# Mutating an antibody Fv against SpoVG

The target is the bacterial putative septation protein SpoVG: MQITDVKIRKVATEGRMKALASITLDHEFVVHDLRIIEGSSGLFVAMPSKRTPEGIFRDIAHPINGEMRQKVEAAVLETYSNMDVEILDPQHVSYGTHE

The starting design is an antibody Fv: VH: EVQLVQSGAEVKKPGASVKVSCKASGYTFIDADMYWVRQAPGQGLEWIGEIFPKFGHLNFNEKFKSRATLTVDTSTSTAYLELSSLRSEDTAVYYCARDQGEHYWGQGTLVTVSS VL: DIQMTQSPSSLSASVGDRVTITCKASQNVGTYVAWFQQKPGKAPKGLIRSASTLQSGVPSRFSGSGSGTDFTLTISSLQPEDFATYYCQQGYNNTLTFGQGTKVEIK

All structures and effects on binding here are a prediction model's best guesses, not measurements. H: and L: mark the binder's heavy and light chains, target residues have no prefix, and numbering is sequential along each chain.

The starting design surrounds the target loop carrying S40 and S41. H:D33, H:E50, H:N59 and H:D99 hydrogen-bond to these serines, and light-chain backbone meets the backbone of S41. On the neighbouring strands, H:F52 and H:F55 cover I37 and F44, while H:K54 lies against F57.

## Step 1: H:E50K, L:Y32W, L:Y92G

H:E50 hydrogen-bonds to S40 and S41, L:Y32 rests on E38, and L:Y92 grazes S41 and G42. The variant is predicted to associate far less readily than the starting design, which remains the running best. No reliable pose emerges. Replacing a hydrogen-bond acceptor with lysine beside the serines is a plausible cause, though not isolated.

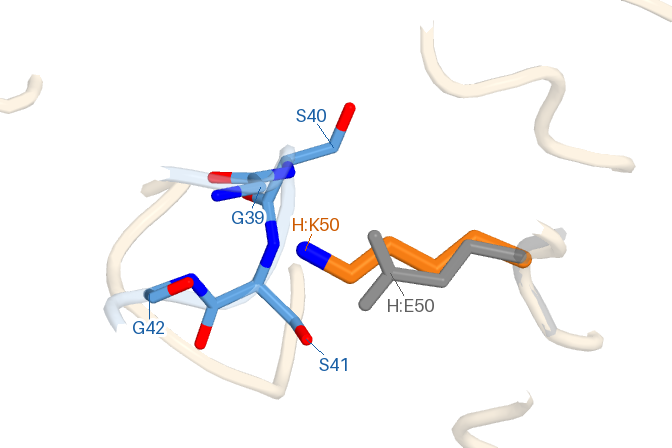
H:E50K overlaid on the earlier pose near G39 to G42, with the old side chain gray, the new one orange and target residues blue. Throughout, dashed lines are the polar contacts of just the one model drawn; only those that persist from model to model count as bonds in the text.

## Step 2: H:E50Q, H:F52L, H:H57R, H:D99Q

Both acids bond to the serine loop, and H:D99 also pairs with R16. H:F52 covers I37 and shares F44 with H:H57. With these mutations, the modelled complex is far weaker, and its geometry is uncertain. Polar and aromatic contacts change together, so either could be responsible.

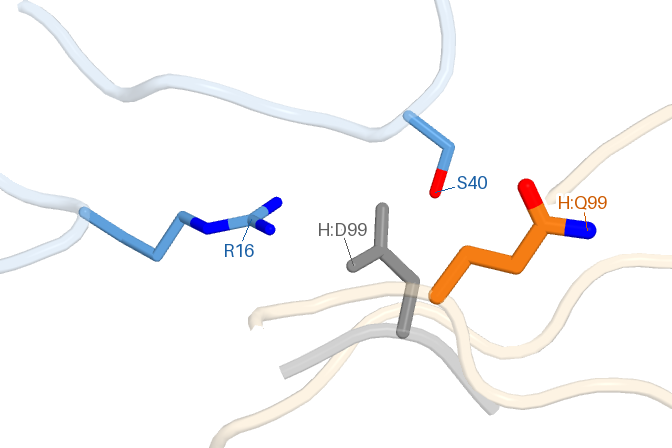
H:D99Q overlaid on the earlier pose, with R16 and S40.

## Step 3: H:G56N

H:G56, in CDR-H2, has no consistent target contact. Predicted binding is improved, and the mutation is carried forward. The asparagine hydrogen-bonds to D59 and the backbone of F57. Meanwhile, H:K54 loses its backbone bond to F57, and H:I30 moves from G55 and I56 to F57. An amide that can both donate and accept bonds probably suits this strand well enough to offset those losses.

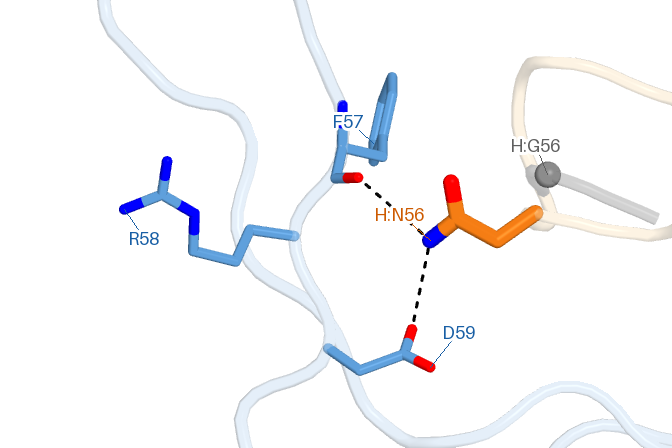
H:G56N with F57, R58 and D59.

## Step 4: H:F52I, H:K54R, L:Y32E, L:G91K

In the running best, H:F52 contacts R16, I37 and F44, H:K54 touches F57, and L:Y32 touches E38. L:G91 shares a backbone hydrogen bond with G42. The set is predicted to be strongly affinity-reducing, and the model cannot place the variant reliably. Possible causes include the lost ring at H:52, repulsion from E38 and crowding near G42.

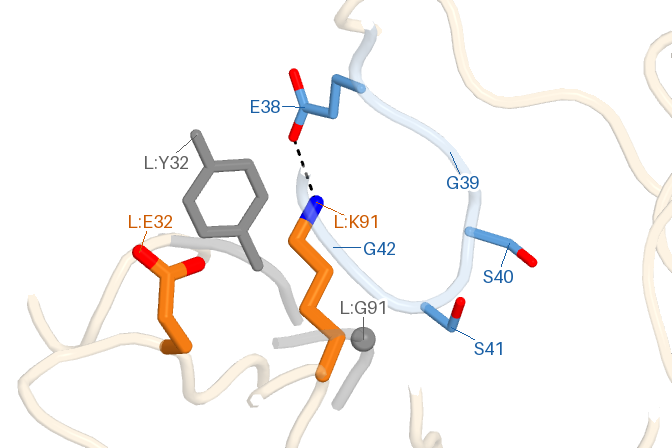
L:G91K and L:Y32E with target residues E38 to G42.

## Step 5: H:E50P

H:E50 bonds to S41 and the backbone of S40. The computed outcome for target engagement is a large loss, with no dependable pose. This single mutation shows that the position is sensitive. Proline cannot make the carboxylate's bonds and may also distort the binder's backbone.

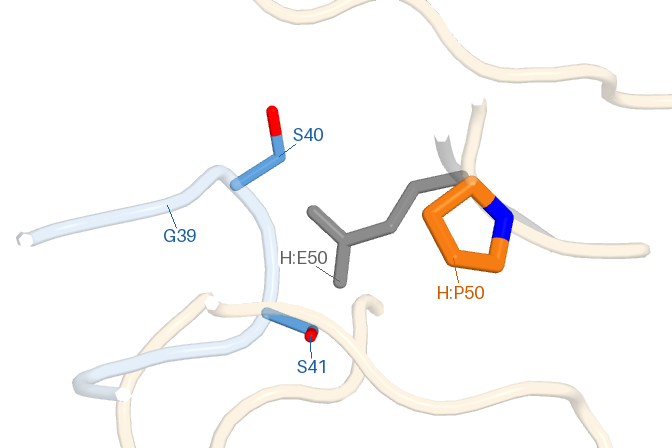
H:E50P overlaid on the earlier pose, with G39, S40 and S41.

## Step 6: H:P53W, H:F55Y, H:D99W, L:Y92N

H:P53 has no regular partner, while H:F55 covers I37, F44 and A46. H:D99 forms a salt bridge with R16 and bonds to S40, and L:Y92 skims S41 and G42. In this model, the mutations appear to leave the binder better at binding, and all four are kept.

H:W53 lies against I56 and F57, H:Y55 adds R35 to its predecessor's contacts, and H:W99 spreads over R16, E38, G39 and S40. L:N92 stays peripheral. H:E50 switches from the backbone of S40 to its side chain, while H:W47 and L:Y32 lose their packing. The broad tryptophan rings may bury enough surface to repay the lost salt bridge, but no mutation can be credited alone.

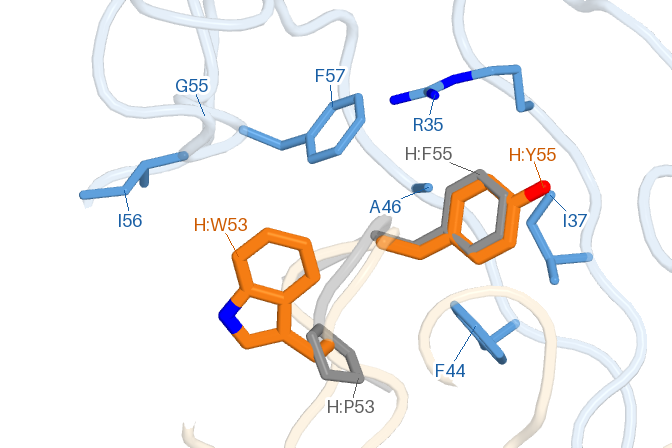
H:F55Y and H:P53W with R35, I37, F44, A46, I56 and F57.

## Step 7: H:D31E, H:D33Y, L:G91V, L:N94S

H:D31 grazes R16, and H:D33 bonds to S40. L:G91 and L:N94 make backbone bonds to G42 and S41 respectively, and L:N94 also bonds to E73. The variant is expected to associate far less readily than the running best. Its pose is unresolved, but bulkier residues at H:33 and L:91 may leave the serine loop too little room.

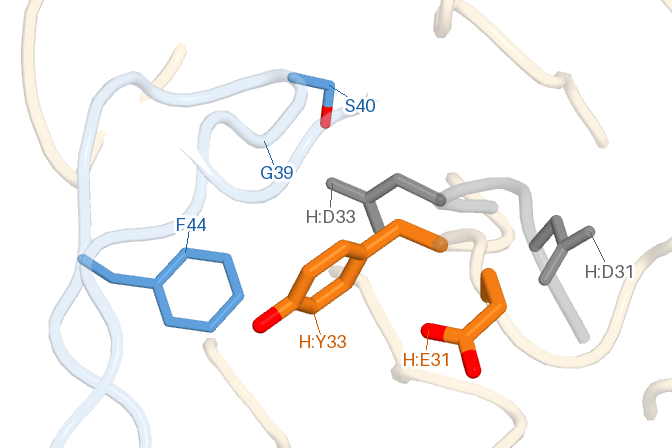
H:D33Y and H:D31E overlaid on the earlier pose, with G39, S40 and F44.

## Step 8: H:Y55N, H:H57Y, L:Y32P, L:L96D

H:Y55 covers R35, I37, F44 and A46, and H:H57 touches F44. L:Y32 brushes E38 and L43, while L:L96 sits against both serines. When these mutations are introduced, the predicted complex is far weaker and has no trustworthy arrangement. Removing a ring from the hydrophobic patch and burying a charge beside the loop could both contribute.

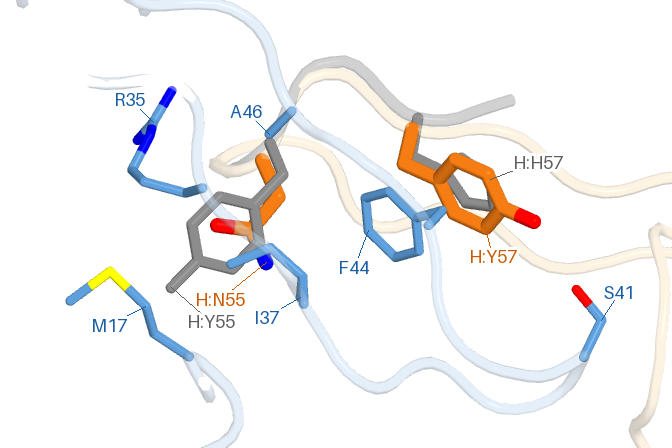
H:Y55N and H:H57Y overlaid on the earlier pose, with R35, I37, F44 and A46.

## Step 9: H:G101Y

H:G101, in CDR-H3, only just reaches R16. Modelled binding is impaired, so glycine stays. The tyrosine lies against R16 and bonds to the backbone of E14, and H:W47, H:E50 and L:T95 gain serine-loop contacts. These gains do not explain the decline.

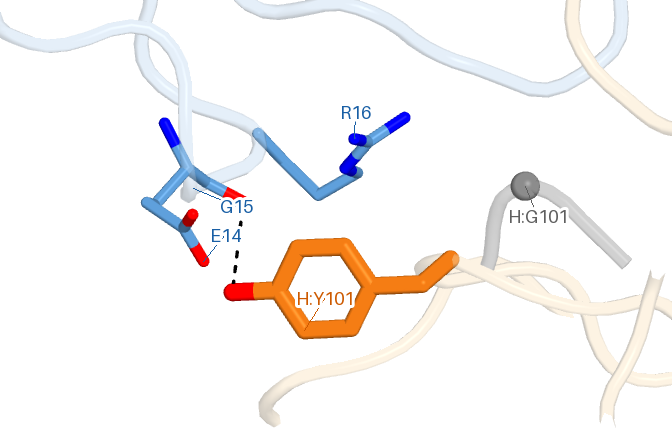
H:G101Y with E14, G15 and R16.

## Step 10: H:D31G

H:D31, in CDR-H1, has only glancing contact with R16. The mutation is computed to be affinity-reducing and is dropped. Glycine makes no lasting contact, L:L96 leaves S41, and L:T95 gains a backbone bond to it. The aspartate may offer a long-range attraction to R16 or steady its own loop.

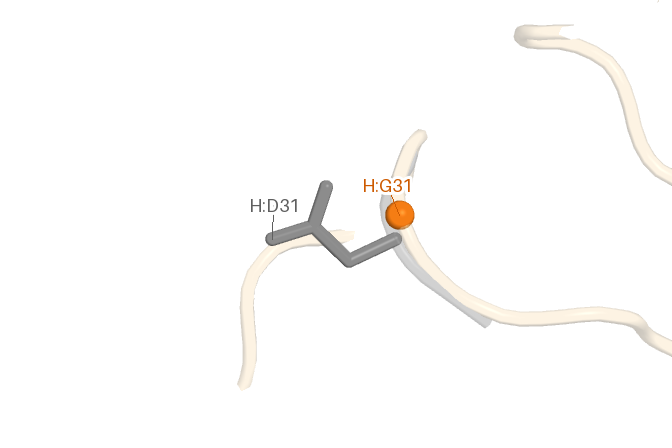
H:D31G, with no target residue near enough to draw.

## Step 11: H:K54R, L:N94G, L:L96M

H:K54 rests on F57, L:N94 bonds to E73 and the backbone of S41, and L:L96 contacts both serines. The predicted outcome for engagement is an improvement, and this variant becomes the running best.

H:R54 keeps F57 but approaches the like-charged R35. L:G94 retains the backbone bond while losing E73, and L:M96 sits against S40 alone. The contacts do not account for the gain, and the three effects cannot be separated.

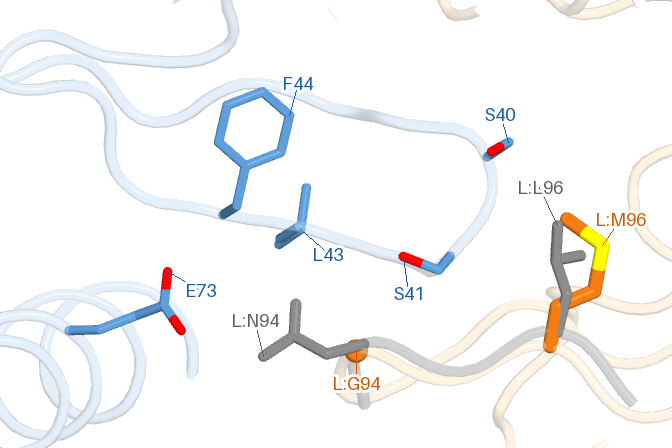
L:N94G and L:L96M with S40, S41, L43, F44 and E73.

## Step 12: H:F52W, H:W99Y, H:G101F, L:T31N

H:F52 touches R16, I37 and F44, and H:W99 spans R16 and E38 to S40. H:G101 grazes R16, and L:T31 has no stable contact. In this model, the set appears to leave the binder far worse at binding.

H:W52 adds G39, and H:Y99 bonds to E38 but leaves R16. The other two mutations add no contacts. Despite some gains elsewhere, H:D33 loses its bonds to S40 and L:N93 its backbone bond to S41, suggesting that the loop is less well seated.

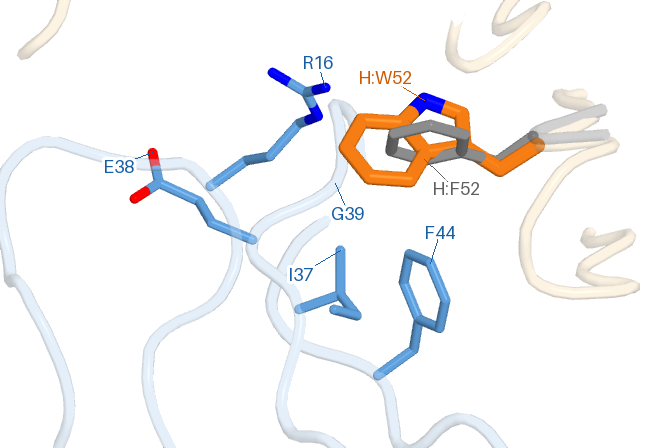
H:F52W with R16, I37, E38, G39 and F44.

## Step 13: H:N56H, L:G91R, L:G94P

H:N56 bonds to F57 and D59, while L:G91 and L:G94 make backbone bonds to G42 and S41. The variant is predicted to associate far less readily than the running best.

H:H56 keeps both partners and adds R58. L:R91 gains loop contacts and a salt bridge with E38, and H:E50 also gains contacts. L:P94, however, loses the bond to S41. Proline's rigid backbone and missing amide hydrogen may be responsible, although the other mutations could contribute.

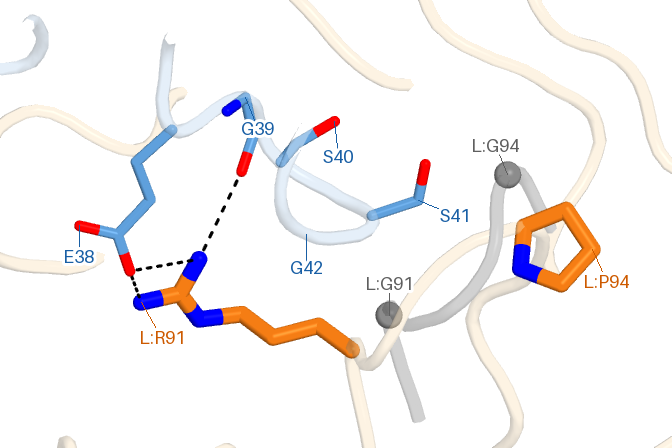
L:G91R and L:G94P with target residues E38 to G42.

## Step 14: H:Y35L, H:R54N, H:Y55F

H:Y35 touches S40, H:R54 touches F57, and H:Y55 covers I37, F44 and A46. With these mutations, the computed complex is far weaker.

H:L35 and H:F55 keep their partners, but H:N54 scarcely reaches F57. Although other contacts form, H:E50 loses its bond to S40, H:W53 leaves I56, and H:W99 leaves R16. The smaller side chains may let the whole interface shift.

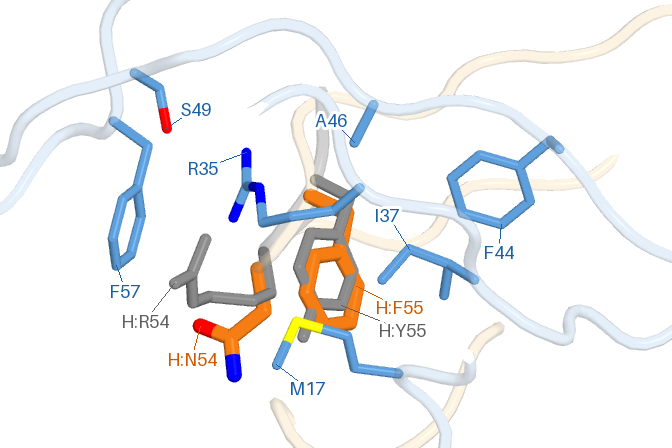
H:Y55F and H:R54N with R35, I37, F44, A46 and F57.

## Step 15: H:R54M

H:R54 lies on F57, close to the positive charge of R35. Predicted binding is impaired, so arginine stays. Methionine keeps F57 and removes the apparent repulsion, so the contacts leave this result unexplained. A long side chain with a polar tip may suit this position better.

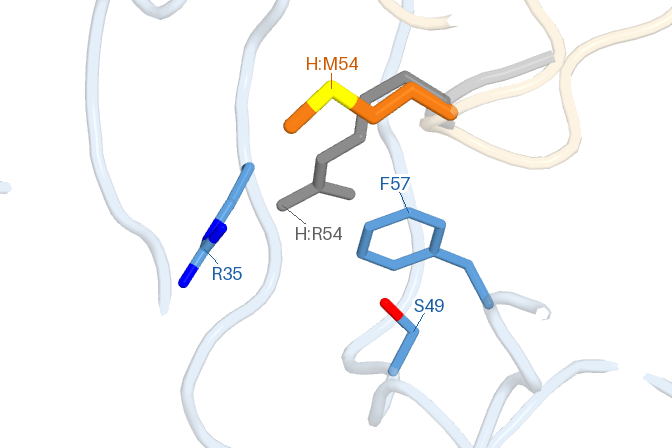
H:R54M with R35, S49 and F57.

## Step 16: H:F52L, H:R54V, H:N59Y, L:G91T

H:F52 contacts R16, I37 and F44, and H:R54 contacts F57. H:N59 bonds to S41, and L:G91 to G42. The combination is modelled as strongly affinity-reducing, with no convincing pose. Less coverage of the strands and more bulk around the loop are both plausible causes.

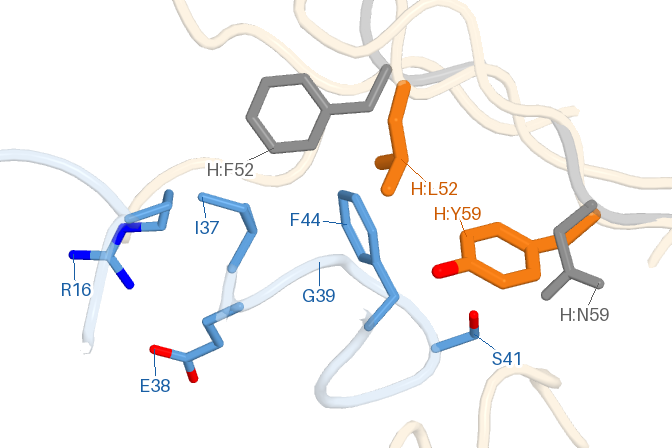
H:F52L and H:N59Y overlaid on the earlier pose, with R16, I37, S41 and F44.

## Step 17: H:E50I, H:Y55K, H:G101I, L:G94Y

H:E50 bonds to both serines, and H:Y55 covers I37, F44 and A46. H:G101 brushes R16, and L:G94 bonds to the backbone of S41. The expected outcome for engagement is a large loss, and the binding mode is unresolved. A hydrophobe facing the serines and a charge facing the hydrophobic patch probably mismatch both surfaces.

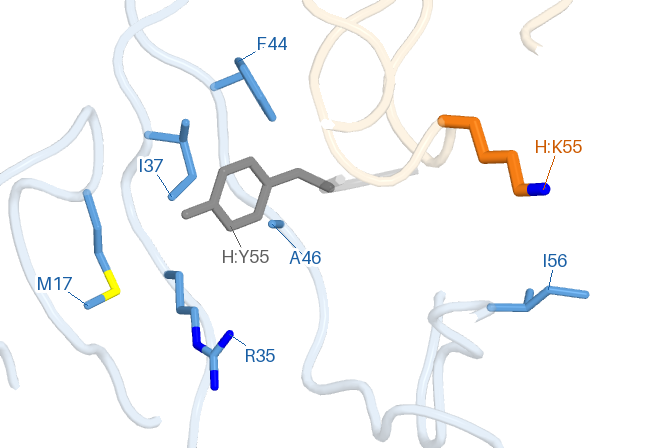
H:Y55K overlaid on the earlier pose, with R35, I37, F44 and A46.

## The best design

The best design overall comes from step 11: VH: EVQLVQSGAEVKKPGASVKVSCKASGYTFIDADMYWVRQAPGQGLEWIGEIFWRYNHLNFNEKFKSRATLTVDTSTSTAYLELSSLRSEDTAVYYCARWQGEHYWGQGTLVTVSS VL: DIQMTQSPSSLSASVGDRVTITCKASQNVGTYVAWFQQKPGKAPKGLIRSASTLQSGVPSRFSGSGSGTDFTLTISSLQPEDFATYYCQQGNNGTMTFGQGTKVEIK

It carries H:P53W, H:K54R, H:F55Y, H:G56N, H:D99W, L:Y92N, L:N94G and L:L96M. It is predicted to bind far better than the starting design, and its interface is modelled with confidence.

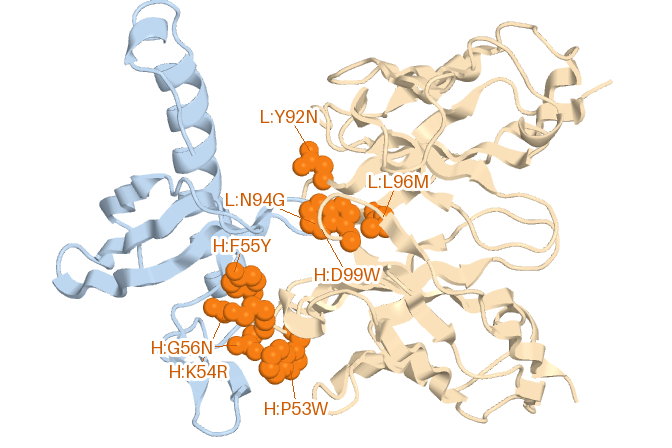
The final complex, with the target pale blue, the binder pale orange and side chains that differ from the start as orange spheres.

## What SpoVG wants from a binder

Around S40, S41 and G42, the predictions favor a close-fitting polar pocket. H:D33, H:E50 and H:N59 supply side-chain hydrogen bonds, L:G91, L:N93 and L:G94 supply backbone bonds, and H:Y35 and L:M96 form the walls.

Beside that pocket, they favor aromatic rings: H:F52, H:Y55 and H:H57 on the patch around I37 and F44, H:W53 on I56 and F57, and H:W99 between R16 and the loop. Most of this evidence comes from grouped mutations. Single mutations support asparagine over glycine at H:56, arginine over methionine at H:54, and aspartate over glycine at H:31.

The predictions argue against replacing H:E50 or H:F52, enlarging L:G91 or H:G101, or removing the ring at H:55. Every variant that does so fares worse, though usually alongside other mutations. Extra contacts alone do not ensure better predicted binding.